A nanobody against a bacterial recombinase

The surface covered by this nanobody was a mostly helical patch of a bacterial recombinase, where nonpolar side chains lay among charged and polar ones and a loop supplied a tryptophan.

Target sequence: MDDYEKFEAECEKRKNENHTFIIGFTRYLENKKLSQKTITKHVGNIDFYINDFLLYESPQEAAEGVTELNYFLGYWFIKKAMWASPTSIKENIASLKHFYSYMNKIGQVSAEELDEMKAEIKERKDDWIETVQRYDDLNIDMDDVWG

Starting nanobody: EVQLVESGGGLVQPGGSLRLSCAASGRIPTLYAMAWYRQAPGKGRELVAGITRWLLAEYADSVKGRFTISRDNAKNTLYLQMNSLRPEDTAVYYCAAASGGSYFYYLDNPSIYDYWGQGTLVTVSS

The two are predicted to dock like this:
């Protein structure tokens, strides 16, 4: 099996596992009595995170994504998602908090890993928002965006 | 390039039923959301129903309980089952699809849809 076939097989395995996680996550959000519109947004954000972002280069398990927020929100999302904005970053933060709380509930992520993720969000959220604002500014040289 | 082709429109009496289909063809990216919109003569285009690739559906209040949206992700086909049709359901029905973005999960926002069909006419009349 060549490298491309091995990569594609791993991605398919991750997508199948992720399908199960998203179904469980949807039920988790329904139990929190969130509106259907809010649930749809969170599920879409997490679908993009675990199936597009985490599988982009080297296929990662959804649980491993608990440590990838800085790279995602501070770089990859801003560069790759045409809809990236201060608003969508804040929405993704909320979605990621919900998802990894669910993953902790089902034993995929430890309480320590979840707490570390929340601390990173608190430390870096303003930096992520400022970075996307620089990226959207037509008067800024792209070399100046990544600070 | 995605082409969306609607079918199943026609003339039906009040209380009747129709099933609309929308087939996507061409080089089809992941379609995160699909929707049915409609436009009656002299009125703006409005959402009828939307559905995500995870089959989470939203409906306009005017059609809840009468219409059912569904999609077959493997075939990239969208459906609308319309029951208990009323004269005010008379409109051109458009298929729409969205290929990107987290804001695409606001299904009632028409700006998220990258692709639109040409429409199929539904007439509900005695």
């Amino acid at each position: 099996m060549d490298d491309y076939e091995k990569f594609e097989a791993e991605c398919e395995k991750r997508k199948n596992e992720n399908h199960t996680f998203i179904i469980g996550f949807t039920r988790y959000l329904e139990n929190k009595k969130l509106s259907q519109k809010t649930i749809t947004k969170h599920v879409g954000n997490i679908d993009f995170y675990i199936n597009d972002f985490l599988l982009y280069e080297s296929p990662q398990e959804a649980a491993e994504g608990v440590t990838e927020l800085n790279y995602f929100l501070g770089y990859w999302f801003i560069k790759k998602a045409m809809w990236a904005s201060p608003t969508s970053i804040k929405e993704n933060i909320a979605s990621l908090k919900h998802f990894y709380s669910y993953m902790n509930k089902i034993g995929q992520v430890s309480a320590e890993e979840l707490d570390e993720m929340k601390a990173e969000i608190k430390e870096r959220k303003d930096d992520w928002i400022e970075t996307v604002q620089r990226y959207d500014d037509l008067n800024i040289d792209m070399d100046d965006v990544w600070g | 390039e995605v082409q969306l082709v609607e079918s199943g429109g026609g003339l039906v009496q009040p209380g009747g039923s129709l099933r609309l289909s929308c087939a996507a063809s061409g080089r089809i990216p992941t379609l995160y959301a699909m929707a049915w919109y409609r436009q009656a003569p002299g009125k703006g285009r409005e959402l009828v129903a939307g559905i995500t690739r995870w089959l989470l559906a939203e409906y306009a209040d005017s059609v809840k309980g009468r219409f059912t949206i569904s999609r077959d992700n493997a075939k990239n086909t969208l459906y609308l089952q319309m029951n208990s049709l009323r004269p005010e359901d008379t409109a051109v029905y458009y298929c729409a699809a969205a290929s990107g973005g987290s804001y695409f999960y606001y299904l009632d926002n028409p700006s998220i849809y990258d692709y639109w069909g040409q429409g199929t006419l539904v007439t509900v009349s005695s």

Every structure here was computed, and every statement about binding was inferred from those models without measurement. Residues are numbered sequentially along each chain, not by an antibody scheme. Each step mutated the parent, meaning the best nanobody so far, in its binding loops, CDR1 to CDR3.

The first step put tyrosine in place of Trp54 in CDR2 and glycine in place of Ser102 in CDR3. The tryptophan had rested against target His19, Ile22, Val43 and Asp47, hydrogen bonding to the aspartate, while the serine had hydrogen bonded to target Trp83. The variant was a poorer predicted binder. It had no reliable pose, and either loss could have been responsible.

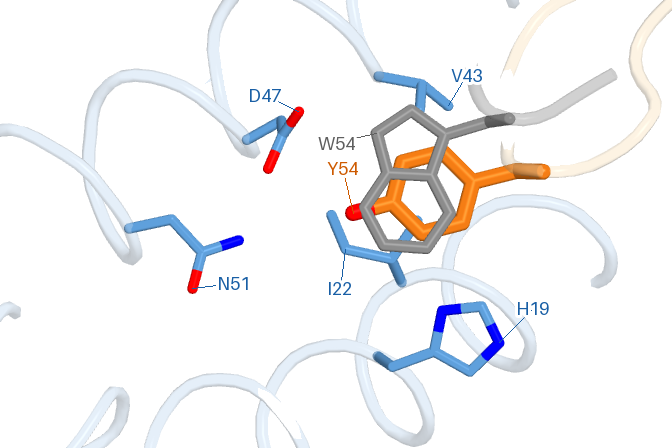
Tyrosine (orange) in place of Trp54 (gray), with target His19, Ile22, Val43 and Asp47 in blue. Only one of the repeated predictions is pictured each time, with dashes for its possible hydrogen bonds; the text goes by what most predictions agree on, which may be fewer bonds.

Next came histidine in place of Tyr32 in CDR1 and arginine in place of Glu58 in CDR2. The tyrosine had grazed target Asp47 and Asp52, and the glutamate target Gln36, Lys37 and Thr40. These mutations were expected to hurt. The new contacts were uncertain, but arginine may have been repelled by the lysine.

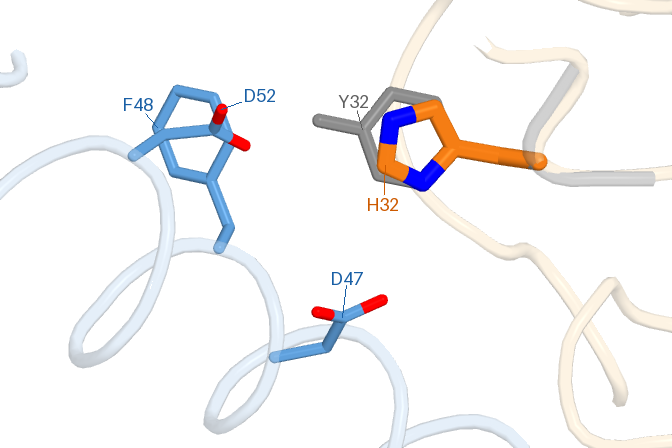
Histidine in place of Tyr32, overlaid on the parent's pose near target Asp47, Phe48 and Asp52.

Serine in place of Leu56 in CDR2 was paired with lysine in place of Tyr103 in CDR3. The leucine had nestled among target Thr26, Ile39, Thr40 and Val43, and the tyrosine against target Trp83. The pair was predicted to be harmful. No dependable pose emerged, perhaps because both mutations gave up nonpolar packing.

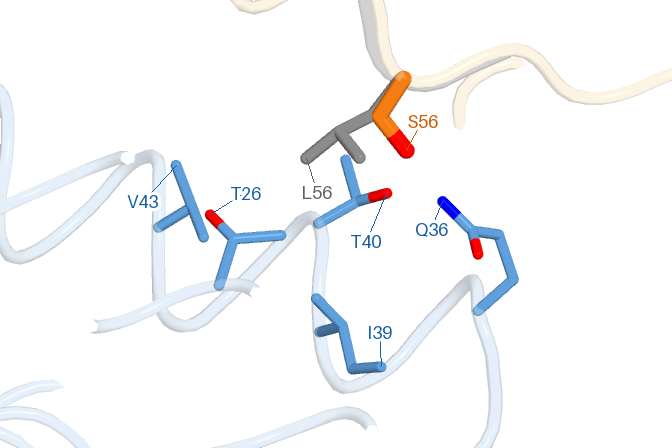
Serine in place of Leu56, overlaid on the parent's pose near target Thr26, Ile39 and Val43.

Still on the starting design, glutamine went in place of Phe104, a CDR3 residue with no consistent target contact. This variant was expected to be a stronger binder and became the parent. The glutamine lay against target Gly44, where a slim, flexible side chain probably fitted the helix more easily than a ring.

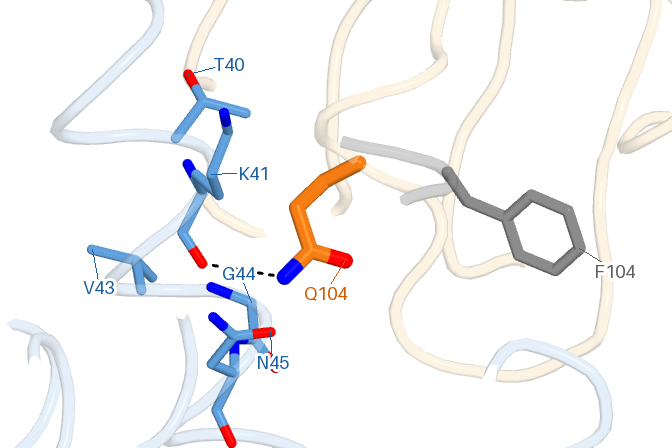
Glutamine in place of Phe104, near target Lys41, Gly44 and Asn45.

The fifth step put histidine in place of Ser102 and leucine in place of Tyr105 in CDR3. Both old residues had touched target Trp83, and the tyrosine also target Lys41. The result was a far poorer predicted binder that could not be placed reliably. Crowding by histidine or loss of the tyrosine ring might explain it.

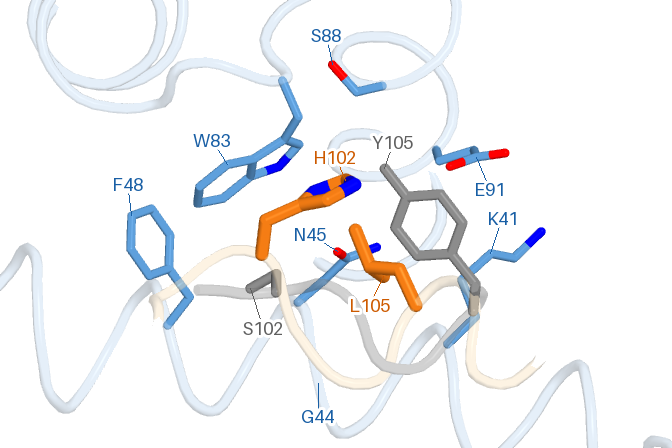
Leucine in place of Tyr105 and histidine in place of Ser102, near target Lys41 and Trp83.

Tyrosine in place of Trp54 was then combined with glycine in place of Tyr105. The tryptophan had occupied its site between target His19 and Asp47, and Tyr105 had spanned target Lys41 and Trp83. This was expected to hurt greatly. The pose was unresolved, plausibly because two loops lost aromatic surface at once.

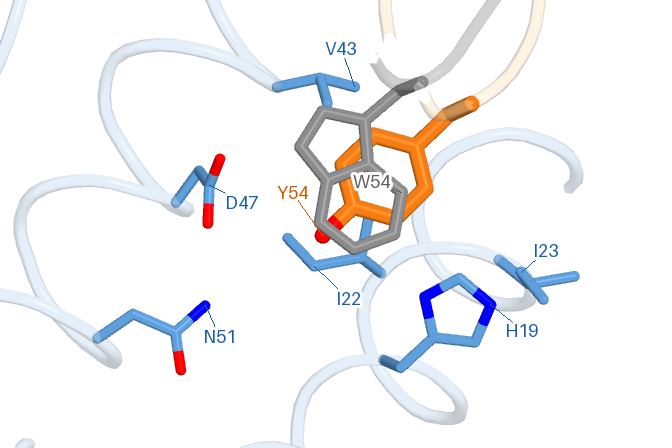
Tyrosine in place of Trp54, near target His19, Ile22, Ile23 and Asp47.

The seventh step tested tyrosine in place of Trp54 alone, at the contact with target His19, Ile22, Val43 and Asp47. It was predicted to be very harmful and gave no trustworthy pose. The smaller ring probably could not both cover the nonpolar patch and reproduce the indole's hydrogen bond.

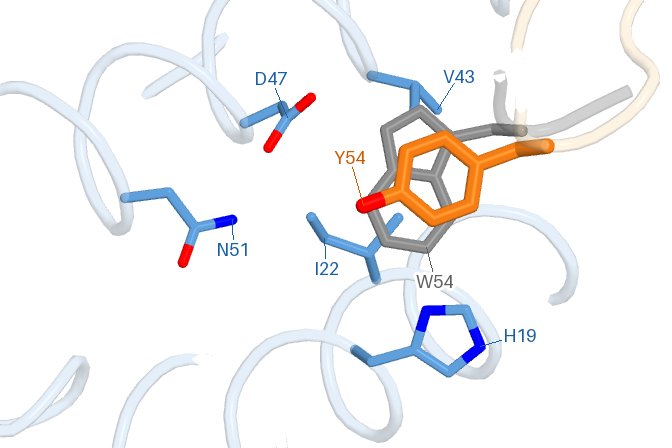
Tyrosine in place of Trp54, beside target Ile22, Val43, Asp47 and Asn51.

Glycine in place of Ser102 came next, with alanine in place of Gln104. The old residues had touched target Trp83 and Gly44, respectively. Together the mutations were expected to help, and both were carried forward. Gly102 only brushed target Trp83, Ala104 met target Lys41 and Gly44, and binder Tyr106 now reached that tryptophan. Smaller residues may have let CDR3 resettle, though neither could be credited alone.

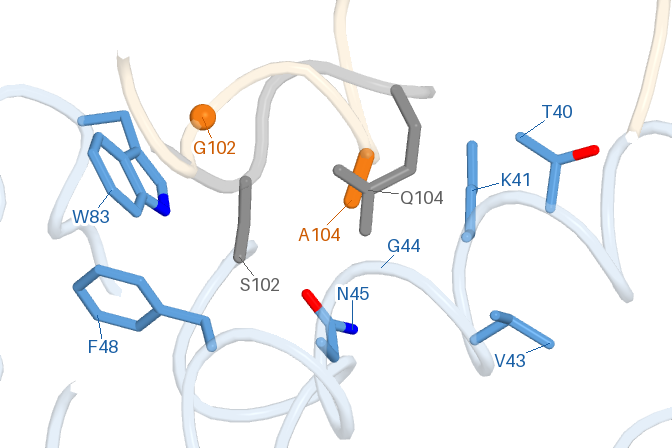
Alanine in place of Gln104 and glycine in place of Ser102, near target Lys41, Gly44 and Trp83.

The ninth step put tyrosine in place of Ala57 in CDR2 and aspartate in place of Gly101 in CDR3. The alanine had skimmed target Gln36, and the glycine target Phe48 and Trp83. The variant was expected to be a much weaker binder. With no reliable pose, added bulk and a charge beside aromatic rings were only possible explanations.

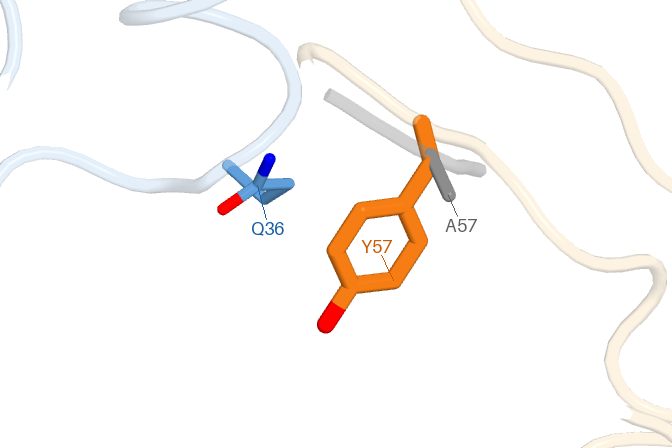
Tyrosine in place of Ala57, overlaid on the parent's pose near target Gln36.

Lysine in place of Tyr32 was tried with threonine in place of Leu56. The tyrosine had lightly touched target Asp47 and Asp52, while the leucine had leaned on target Ile39, Thr40 and Val43. A far poorer predicted binder resulted, its placement uncertain. Threonine may have been too short and polar, although the lysine could also have contributed.

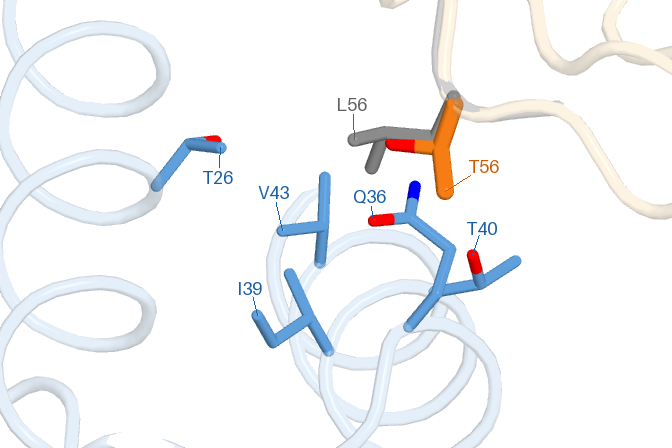
Threonine in place of Leu56, overlaid on the parent's pose near target Ile39, Thr40 and Val43.

A single mutation followed, lysine in place of Glu58, which had lain against target Lys37. It was expected to hurt badly. No new contacts could be trusted, but the charge reversal likely turned attraction into repulsion.

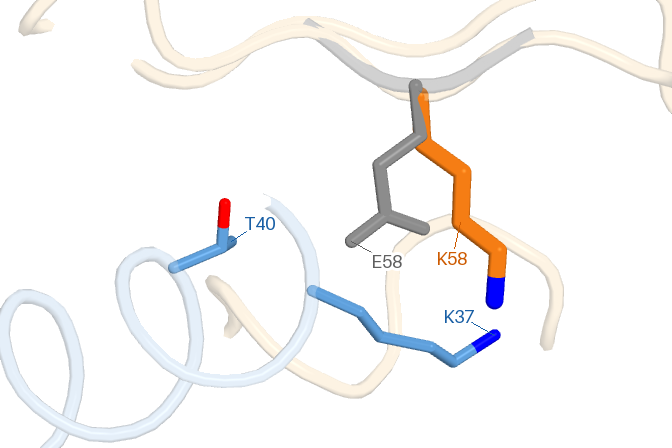
Lysine in place of Glu58, overlaid on the parent's pose near target Lys37 and Thr40.

The twelfth step put glutamine in place of Glu58, beside target Lys37, and aspartate in place of Tyr105. In this parent the tyrosine had hydrogen bonded to target Asn45 and Asn92 and also touched target Trp83, Ser88 and Glu91. The combination was predicted to be very harmful and left the pose in doubt. Aspartate probably could not span the tyrosine's contacts, and the charge lost at position 58 may also have mattered.

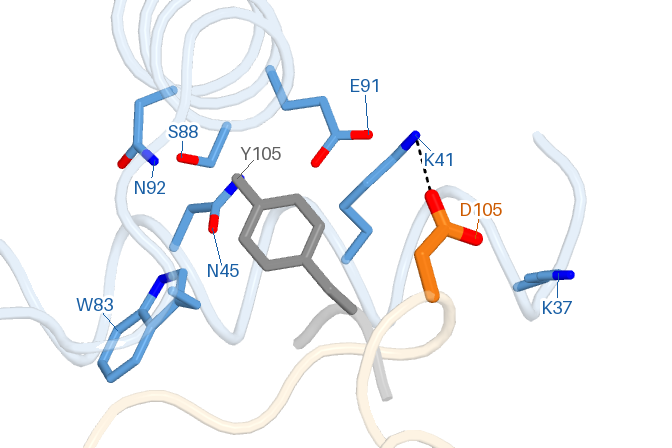
Aspartate in place of Tyr105, near target Asn45, Trp83, Glu91 and Asn92.

Alanine in place of Tyr32 accompanied proline in place of Ala104. The tyrosine had just reached target Asp47 and Asp52, and Ala104 had sat against target Lys41 and Gly44. This design was expected to be a weaker binder. Ala32 made no lasting contact, Pro104 lay on target Trp83, and binder Tyr106 lost its contact there. Proline may have reshaped the loop, but its effect was not isolated.

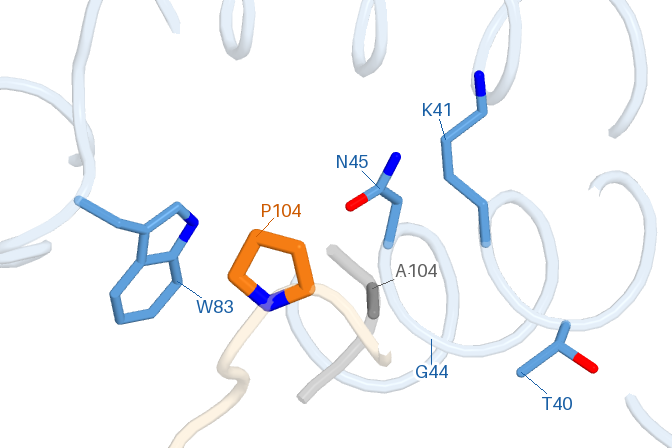
Proline in place of Ala104, near target Lys41, Gly44 and Trp83.

Then came proline in place of Gly101 and glutamine in place of Ala104. The glycine had grazed target Phe48 and Trp83, and the alanine had touched target Lys41 and Gly44. The pair was predicted to be helpful and gave the new parent. Pro101 pressed against both aromatic rings, while Gln104 kept the alanine's contacts and hydrogen bonded to target Asn45 and the backbone of target Gly44. The gain could have come from the packing, the hydrogen bonds or both.

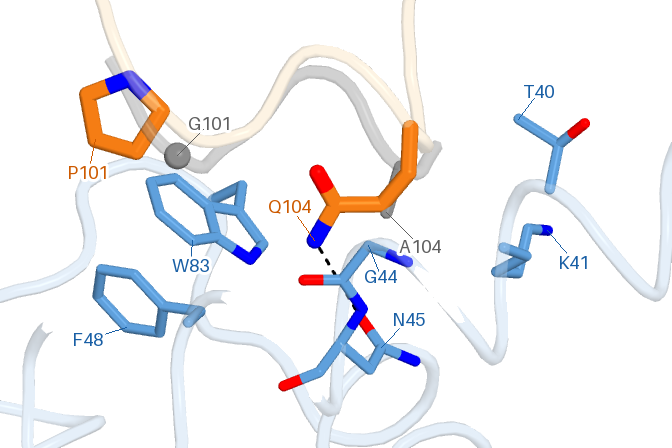
Glutamine in place of Ala104 and proline in place of Gly101, near target Gly44, Asn45, Phe48 and Trp83.

The fifteenth step put glycine in place of Arg53 in CDR2 and leucine in place of Tyr106. The arginine had formed a salt bridge with target Asp47, and the tyrosine had rested on target Trp83. The variant was a far poorer predicted binder, without a credible pose. Losing either the charge pair or the ring contact might account for that.

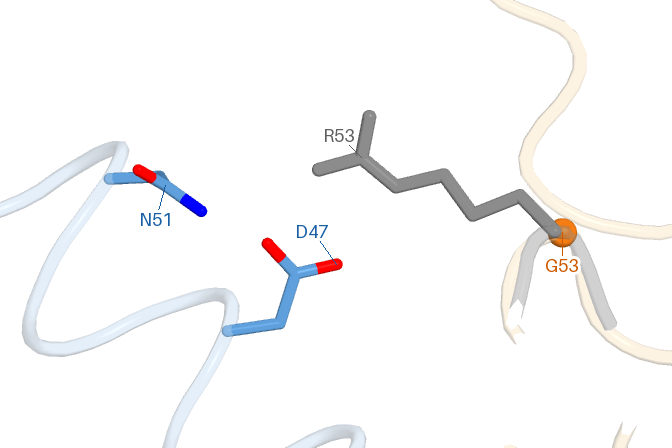
Glycine in place of Arg53, overlaid on the parent's pose near target Asp47 and Asn51.

Asparagine in place of Leu56 was joined by glutamate in place of Asp108 in CDR3. The leucine had covered target Ile39, Thr40 and Val43, whereas the aspartate had no regular partner in this parent. The mutations were expected to hurt severely. The pose was uncertain, but a polar amide probably suited the leucine's site poorly.

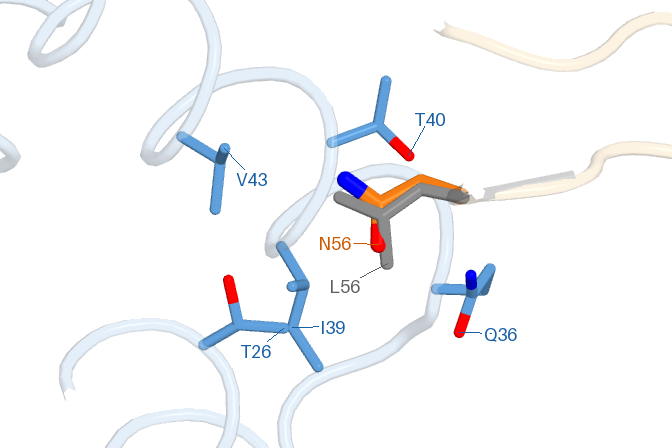
Asparagine in place of Leu56, overlaid on the parent's pose near target Ile39, Thr40 and Val43.

The best design came from the fourteenth step, with proline in place of Gly101, glycine in place of Ser102 and glutamine in place of Phe104. It was a far better predicted binder than the start, with a confidently modelled interface.

Final nanobody: EVQLVESGGGLVQPGGSLRLSCAASGRIPTLYAMAWYRQAPGKGRELVAGITRWLLAEYADSVKGRFTISRDNAKNTLYLQMNSLRPEDTAVYYCAAASGPGYQYYLDNPSIYDYWGQGTLVTVSS

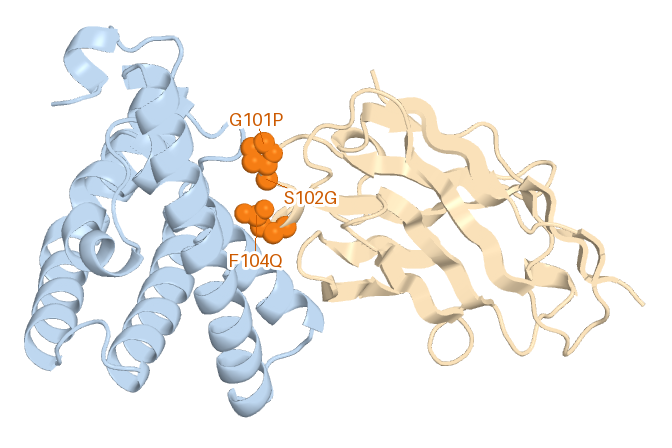
The whole final complex, with the target pale blue, the binder pale orange and side chains that differ from the start as orange spheres.

In the binder's CDR2, the predictions favored tryptophan at 54 against target His19, Ile22, Val43 and Asp47, and nonpolar leucine at 56 against target Ile39 and Val43. Complementary charges flanked them, with arginine at 53 facing target Asp47 and glutamate at 58 near target Lys37.

In CDR3, they favored proline at 101 on target Phe48 and Trp83, alongside glycine at 102, and a hydrogen-bonding glutamine at 104 by target Gly44 and Asn45. Tyrosines completed the modelled interface, with 103 bonding to target Asp47, 105 bonding to target Asn45 and Asn92, and 106 lying on target Trp83.

The clearest things to avoid, each predicted to be very harmful alone, were tyrosine at 54 and lysine at 58. Paired mutations also argued, less directly, against polar residues at 56 and against giving up the binder's Arg53 or those CDR3 tyrosines.